User: A histidine on a target helix sits among glutamates at this site, facing a minibinder's strands. The target is InsK, the putative transposase of insertion sequence IS150 from Gammaproteobacteria, or possibly one domain of it.

Target: MPCSKREEKAGKKQGSSKGLRERCCLSDLLKAAGMPKSVFYYHREKLGDKDKHADLKQRITKLYHQHKGRYGYRRITAALKQLGSHYNHKLIAKLMRHLNLSARIRRQRYRSYKGVQGKIAKNYLKRQFHADRPNTRWLTDITEFKVGDHKLYLSPILDCYNNEIISYTLSKRPTYDLVSKMLDKALDKIDTHQNNRLMLHSDQGWHYQMRPFSKALKQHGIKQSMSRKGNCLDNALMEGFFGTLKCETIYIEKPKSIEQLEQQIHEYMHYYNNERIQLKLKGLSPVQYRTQSLV

Starting binder: MSKSAKLKIALIAFVKKEFNIDDDLVVEDLYSSKSIFVLRLRSKDKNMSFTFFIRKNDKEKITLYVTEKGKPTKKIDVSEKFKKYLKS

Computed backbone of the complex, before any changes:
Amino acid sequence: MPCSKREEKAGKKQGSSKGLRERCCLSDLLKAAGMPKSVFYYHREKLGDKDKHADLKQRITKLYHQHKGRYGYRRITAALKQLGSHYNHKLIAKLMRHLNLSARIRRQRYRSYKGVQGKIAKNYLKRQFHADRPNTRWLTDITEFKVGDHKLYLSPILDCYNNEIISYTLSKRPTYDLVSKMLDKALDKIDTHQNNRLMLHSDQGWHYQMRPFSKALKQHGIKQSMSRKGNCLDNALMEGFFGTLKCETIYIEKPKSIEQLEQQIHEYMHYYNNERIQLKLKGLSPVQYRTQSLV
Amino acid sequence: MSKSAKLKIALIAFVKKEFNIDDDLVVEDLYSSKSIFVLRLRSKDKNMSFTFFIRKNDKEKITLYVTEKGKPTKKIDVSEKFKKYLKS
Repeated sequence: MPCSKREEKAGKKQGSSKGLRERCCLSDLLKAAGMPKSVFYYHREKLGDKDKHADLKQRITKLYHQHKGRYGYRRITAALKQLGSHYNHKLIAKLMRHLNLSARIRRQRYRSYKGVQGKIAKNYLKRQFHADRPNTRWLTDITEFKVGDHKLYLSPILDCYNNEIISYTLSKRPTYDLVSKMLDKALDKIDTHQNNRLMLHSDQGWHYQMRPFSKALKQHGIKQSMSRKGNCLDNALMEGFFGTLKCETIYIEKPKSIEQLEQQIHEYMHYYNNERIQLKLKGLSPVQYRTQSLV
Repeated sequence: MSKSAKLKIALIAFVKKEFNIDDDLVVEDLYSSKSIFVLRLRSKDKNMSFTFFIRKNDKEKITLYVTEKGKPTKKIDVSEKFKKYLKS
């Protein structure tokens, strides 16, 4: 015998004449199931919310997998905004918890090519290397990767304006060509006649002390700057980039060969510059930030 | 002319036809190793970028990323379209 006062609403606030006459009235059903009223109303409301947000959940899931699980709710919110959809970040966080989606972060201790460990005073150093315009302050450094008994070296140039990778070279050997080819590609991208005060900063590594390197910089009107020996605080942005690169590539999917690693790095460099949202860049990728800021 | 230079020229012509690009494309980067060929192109107005990846252990597989200002990046397998383009 069904409860004669079918409760279309778990509206506990009123309807005093409604809730008492049903054969299968809500309170009897909850008692039989051993479920508190509050748990029942939570689940009923949640079911309605599922239908209401079905399209948004699908978009969140698509964005999450498009970025290989690298994004948490803040970057998902920013990515939706970039596509023209404005949502409260608390709603996005709620839906991602319901979907069991969270940022994949594999934090391993990162050590630079030179063995530096960074508990660096980040905020202070970021202000020291802040640039108001593209192509005014460049950083460079070398990191290595190991796969079995093999090594691969990455030498990038990072622009402090927007954290953009201006150029890079990969090589199995840490020869002078590792940095010279990187520099040549970077120089091809800029107008040297309009380069007023570009500075390239590095450590005191032997690559950067080579006379052809210094000569190429001087010929293009670029000031060469080096950290003092043993001072790693001046390169915090580059170390941050190397950490991010490794955390979002090899720590998530360990390469089985140098060839696979080489492909991962090349694809990541495209992703990092053109697709990867940085909250500090107003929710834009490095390239998006530069091209919109120059309008 | 080297194989990399011939491939660069063919890929530039292909993308200009496929996407109706009237302007010249600027070559921002070319990388060739035994495992991968990478070509990065940018339009002169800086509104579009085209990046080719050819994995040499994936015979004839050519991946193209298209980045347009204000839009998500598109990833396209252009292997068959490029092969057909070369035959025409």

How do they meet?

Reply: The structures are computed, as is every verdict on whether a swap helps or hurts binding; nothing is measured. That histidine, His266, touches the binder's Tyr31, Ile36, Val38 and Phe53. Binder Asp29 and Arg55 form salt bridges with target Lys185 and Glu267, respectively. Each mutant is compared with the template, the best design so far.

User: What happens when the binder's isoleucine 36 goes to leucine, phenylalanine 53 to isoleucine and threonine 67 to serine?

Reply: The modelled interaction gets much stronger, making this the template. Leu36 keeps the target's Glu262 and Gln263 but leaves His266, while Ile53 keeps His266 and Glu267 but leaves His270. Ser67 hydrogen-bonds to target His270, which threonine only grazed. The binder shifts, losing some contacts with Glu262 and Gln263 and gaining hydrogen bonds to target Lys189 and Asn274. Smaller side chains may allow better seating, but no single swap can be credited.

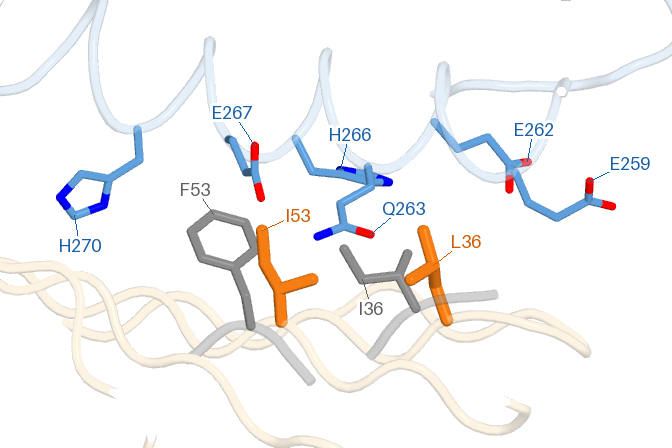
Phenylalanine 53 to isoleucine and isoleucine 36 to leucine near target Glu262, Gln263, His266, Glu267 and His270, with old side chains gray, new ones orange and target residues blue. The close-ups each come from a single predicted structure, whose polar contacts are dashed; the description keeps to bonds found in a majority of the models.

User: What about valine 38 to alanine?

Reply: Predicted affinity is far lower. Valine rests against the target's His266, and with alanine the binder has no reliable placement. The missing methyl groups probably help cover the ring.

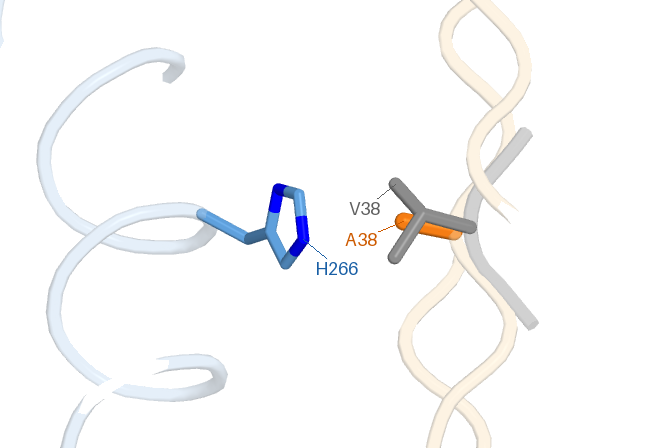
Valine 38 to alanine beside target His266.

User: And glutamate 28 to aspartate, arginine 40 to lysine and isoleucine 53 to phenylalanine?

Reply: The modelled interaction weakens sharply, with no trustworthy pose. In the template, Arg40 hydrogen-bonds to both target Tyr168 and the His266 backbone, a span lysine might struggle to cover. Glu28 bonds to target Lys189 through a backbone contact, and Phe53 fits in the starting design, so blame remains uncertain.

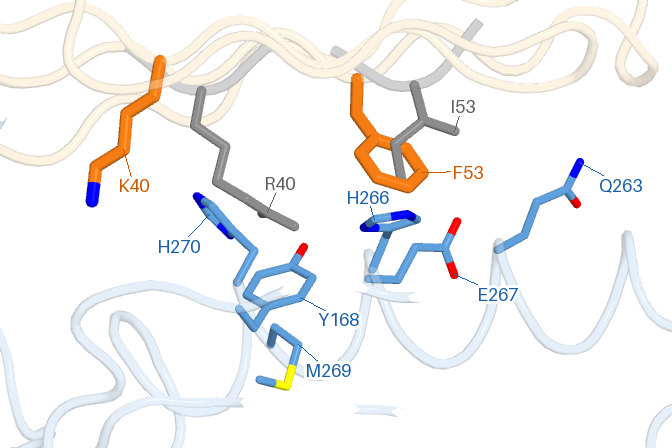
Isoleucine 53 to phenylalanine and arginine 40 to lysine near target Tyr168, His266, Glu267 and His270.

User: Isoleucine 53 to methionine, alone?

Reply: This mutant has much lower predicted affinity. Isoleucine lies against the target's His266 and Glu267, whereas methionine yields no dependable complex. Both are hydrophobic, so shape or rigidity probably matters too.

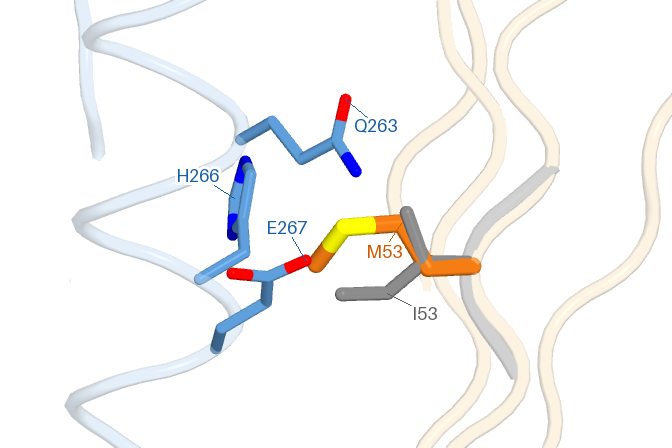
Isoleucine 53 to methionine, overlaid on the template's pose, near target Gln263, His266 and Glu267.

User: How about leucine 36 to methionine, arginine 42 to lysine and proline 72 to asparagine?

Reply: Predicted affinity drops a long way. Met36 keeps the target's Gln263 but loses Glu262, and Lys42, like arginine, holds a positive charge near target Arg290. Asn72 adds a hydrogen bond to target Gln66. Lost packing may outweigh that bond, though the swaps are not separated.

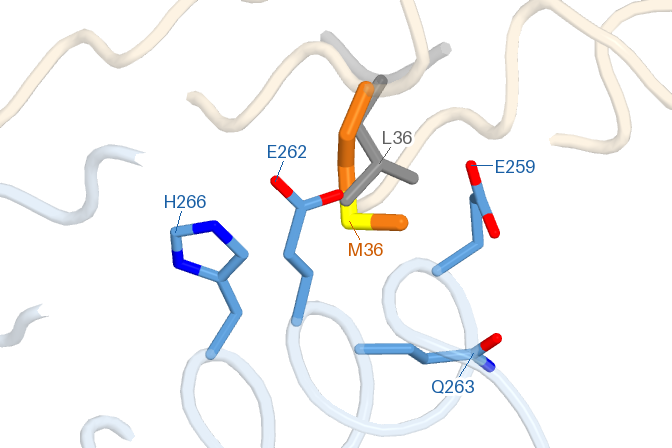
Leucine 36 to methionine near target Glu262, Gln263 and His266.

User: Isoleucine 53 to valine, serine 67 to asparagine and proline 72 to serine?

Reply: The modelled interaction becomes far weaker, and the binder's position is uncertain. The swaps alter packing against the target's His266, Glu267 and Gln66, plus the hydrogen bond to His270. Valine may be too short or asparagine too long.

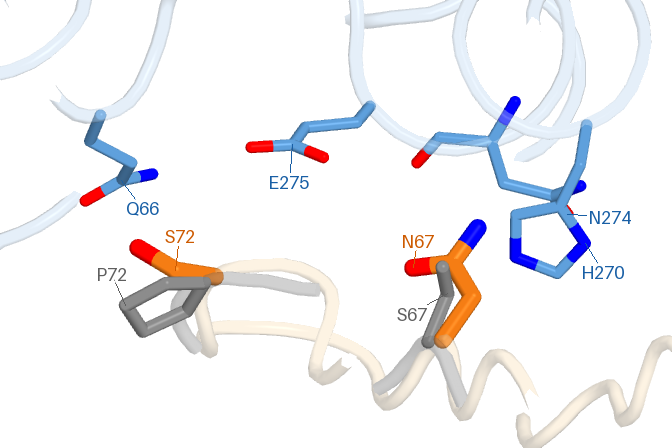
Serine 67 to asparagine and proline 72 to serine, overlaid on the template's pose, near target Gln66, His270 and Asn274.

User: What does phenylalanine 50 to histidine do?

Reply: It lowers predicted affinity greatly, leaving no convincing pose. Phe50 only brushes the target's His270, so contacts don't explain this. It may support the binder's own fold.

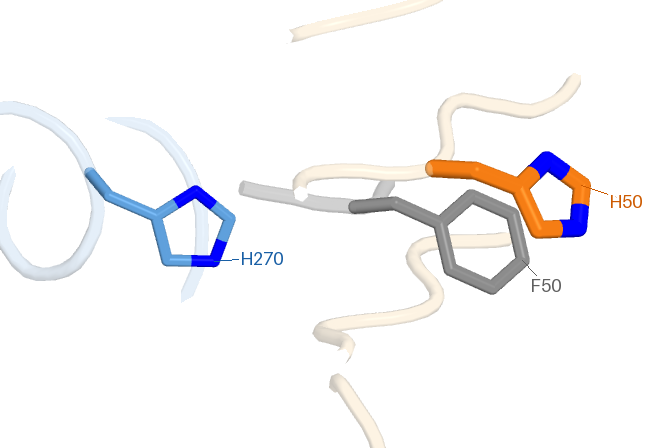
Phenylalanine 50 to histidine near target His270.

User: And glutamate 28 to leucine, leucine 36 to isoleucine and valine 38 to alanine?

Reply: The modelled interaction gets weaker. Leu28 retains the backbone hydrogen bond with target Lys189, Ile36 still meets Glu262 and Gln263, and Ala38 still reaches His266. Alanine can therefore occupy a defined interface in this combination. It may cover the ring less well, but the contacts offer no clear cause.

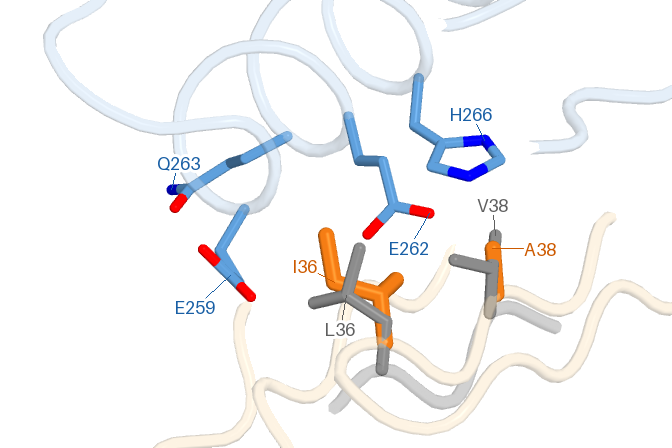
Leucine 36 to isoleucine and valine 38 to alanine near target Glu262, Gln263 and His266.

User: Phenylalanine 50 to tyrosine?

Reply: Predicted affinity is far lower, and no reliable arrangement emerges. The slight contact with target His270 again explains little. Tyrosine and histidine both add polarity to the ring, suggesting that this position needs a nonpolar one.

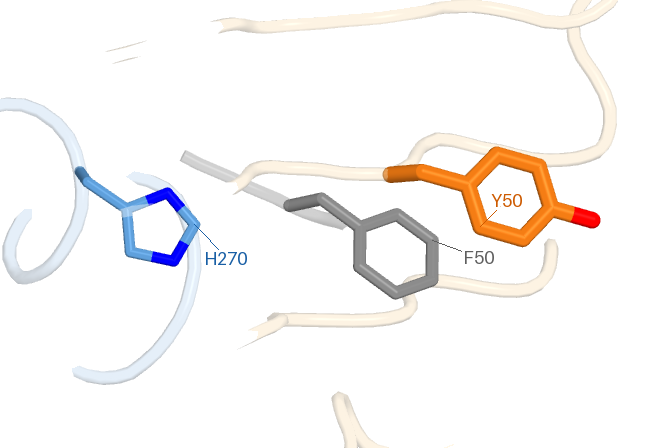
Phenylalanine 50 to tyrosine near target His270.

User: What of glutamate 28 to lysine, arginine 42 to glutamine and valine 66 to isoleucine?

Reply: A much weaker modelled interaction results, without a credible pose. Lys28 would bring positive charge near target Lys189, possibly outweighing any relief from removing the charge beside target Arg290. Binder Val66 hardly contacts target His270, and its swap's role is unknown.

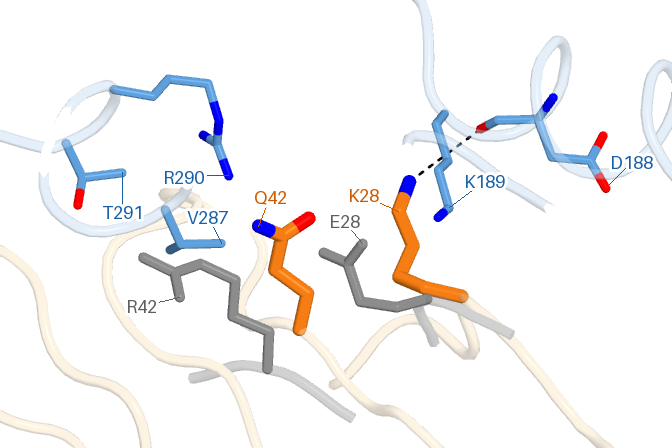
Glutamate 28 to lysine and arginine 42 to glutamine near target Lys189, Arg290 and Thr291.

User: Tyrosine 65 to leucine?

Reply: Predicted affinity is higher, and this mutant becomes the template. Leucine gives up tyrosine's hydrogen bond to target Glu267 but still nestles against Glu267 and His270. Binder Lys75 gains a salt bridge with Glu267, while binder Tyr31 loses its hydrogen bond to target Glu262. The smaller side chain plausibly frees Glu267 for a charged partner.

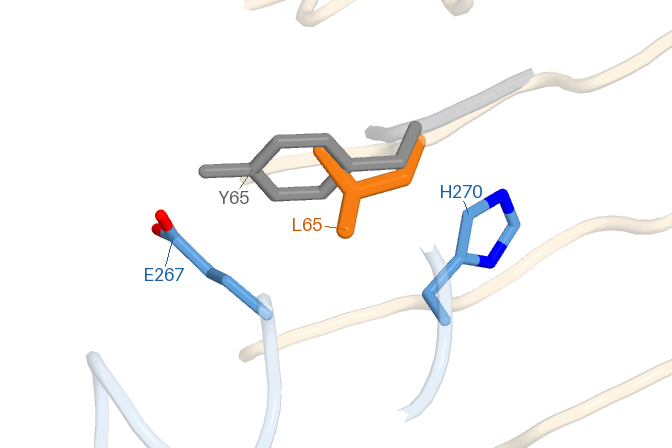
Tyrosine 65 to leucine beside target Glu267 and His270.

User: Arginine 42 to phenylalanine, arginine 55 to glutamine and lysine 69 to tyrosine?

Reply: The modelled interaction gets stronger, so all three swaps enter the template. Phe42 removes the positive charge near target Arg290 and leans on Thr291. Gln55 preserves the hydrogen bond to target Gln263. Tyr69 lies against target Gln82 and Gln288, where lysine only skimmed Gln288. Less repulsion and broader packing probably help, in unknown shares.

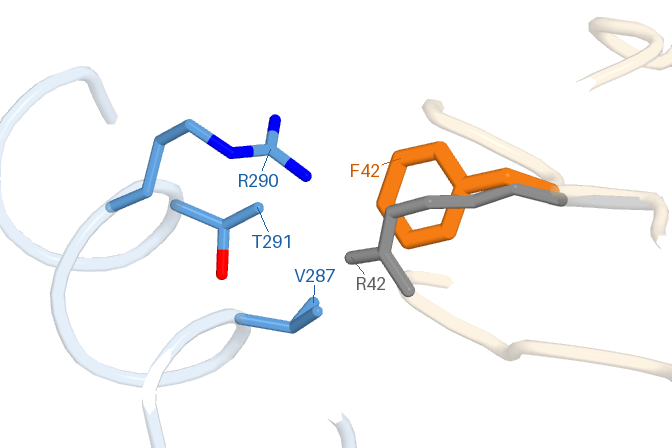
Arginine 42 to phenylalanine near target Val287, Arg290 and Thr291.

User: Proline 72 to glutamine?

Reply: Predicted affinity is essentially unchanged, so the template stays. Glutamine touches and hydrogen-bonds to target Gln66, which proline now scarcely reaches, and binder Tyr31 regains its bond to target Glu262. Such bonds may simply replace ones to water.

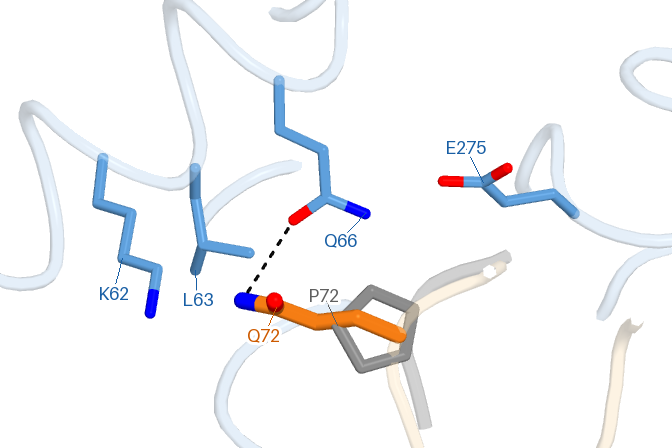
Proline 72 to glutamine near target Lys62, Leu63, Gln66 and Glu275.

User: And phenylalanine 42, isoleucine 53 and tyrosine 69, each to glutamine?

Reply: The modelled interaction gets far weaker. Gln42 and Gln69 make no lasting target contact. Gln53 trades packing against the target's Gln263, His266 and Glu267 for a hydrogen bond to the Gln263 backbone. New bonds from binder Tyr31 and Ser33 to target Glu262 apparently cannot offset the combined loss of packing.

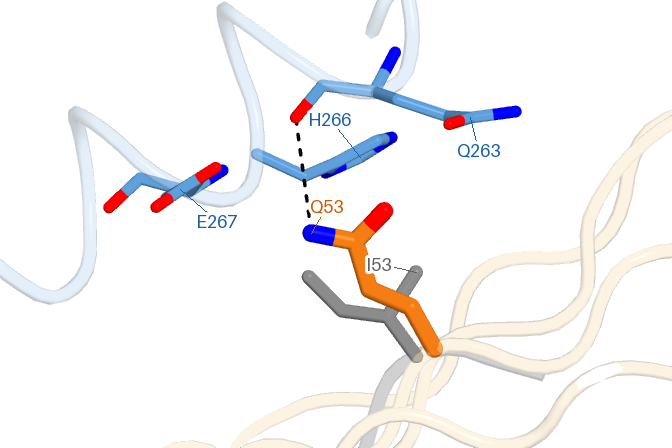
Isoleucine 53 to glutamine near target Gln263, His266 and Glu267.

User: Which design comes out best?

Reply: The template carrying Leu36, Phe42, Ile53, Gln55, Leu65, Ser67 and Tyr69. Its interface is confidently modelled, and its predicted affinity is far higher than the starting binder's.

Final binder: MSKSAKLKIALIAFVKKEFNIDDDLVVEDLYSSKSLFVLRLFSKDKNMSFTFIIQKNDKEKITLLVSEYGKPTKKIDVSEKFKKYLKS

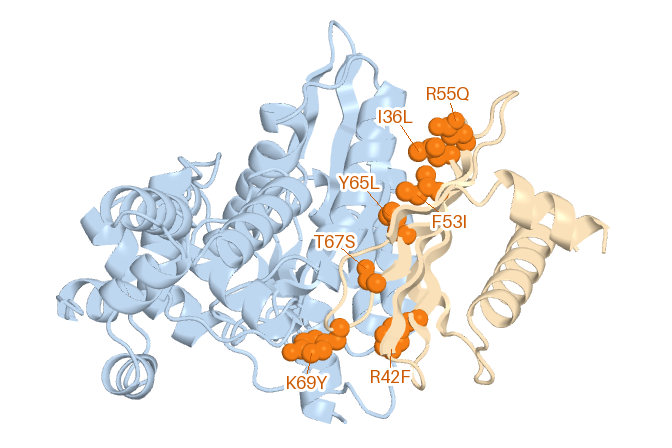
The final complex, with the target pale blue, the binder pale orange and side chains that differ from the start as orange spheres.

User: What does this target want from a binder?

Reply: The predictions favor compact hydrophobic side chains along the target helix from Glu262 to His270: the binder's Leu36, Val38, Ile53 and Leu65. Single swaps support the last three. Around them, binder Glu28 and Asp29 pair with target Lys189 and Lys185, Lys75 with target Glu267, and Arg40 with target Tyr168. The binder's small hydroxyl residues, Ser49, Thr51 and Ser67, suit target Asn274 and His270. Aromatic rings at binder positions 31, 42 and 69 extend the packing, though none is tested alone.

The predictions argue against alanine at binder position 38, methionine at 53 and polar rings at 50, and more tentatively against positive charge near target Lys189 or Arg290. An extra hydrogen bond alone brings no dependable predicted gain, particularly when it costs packing.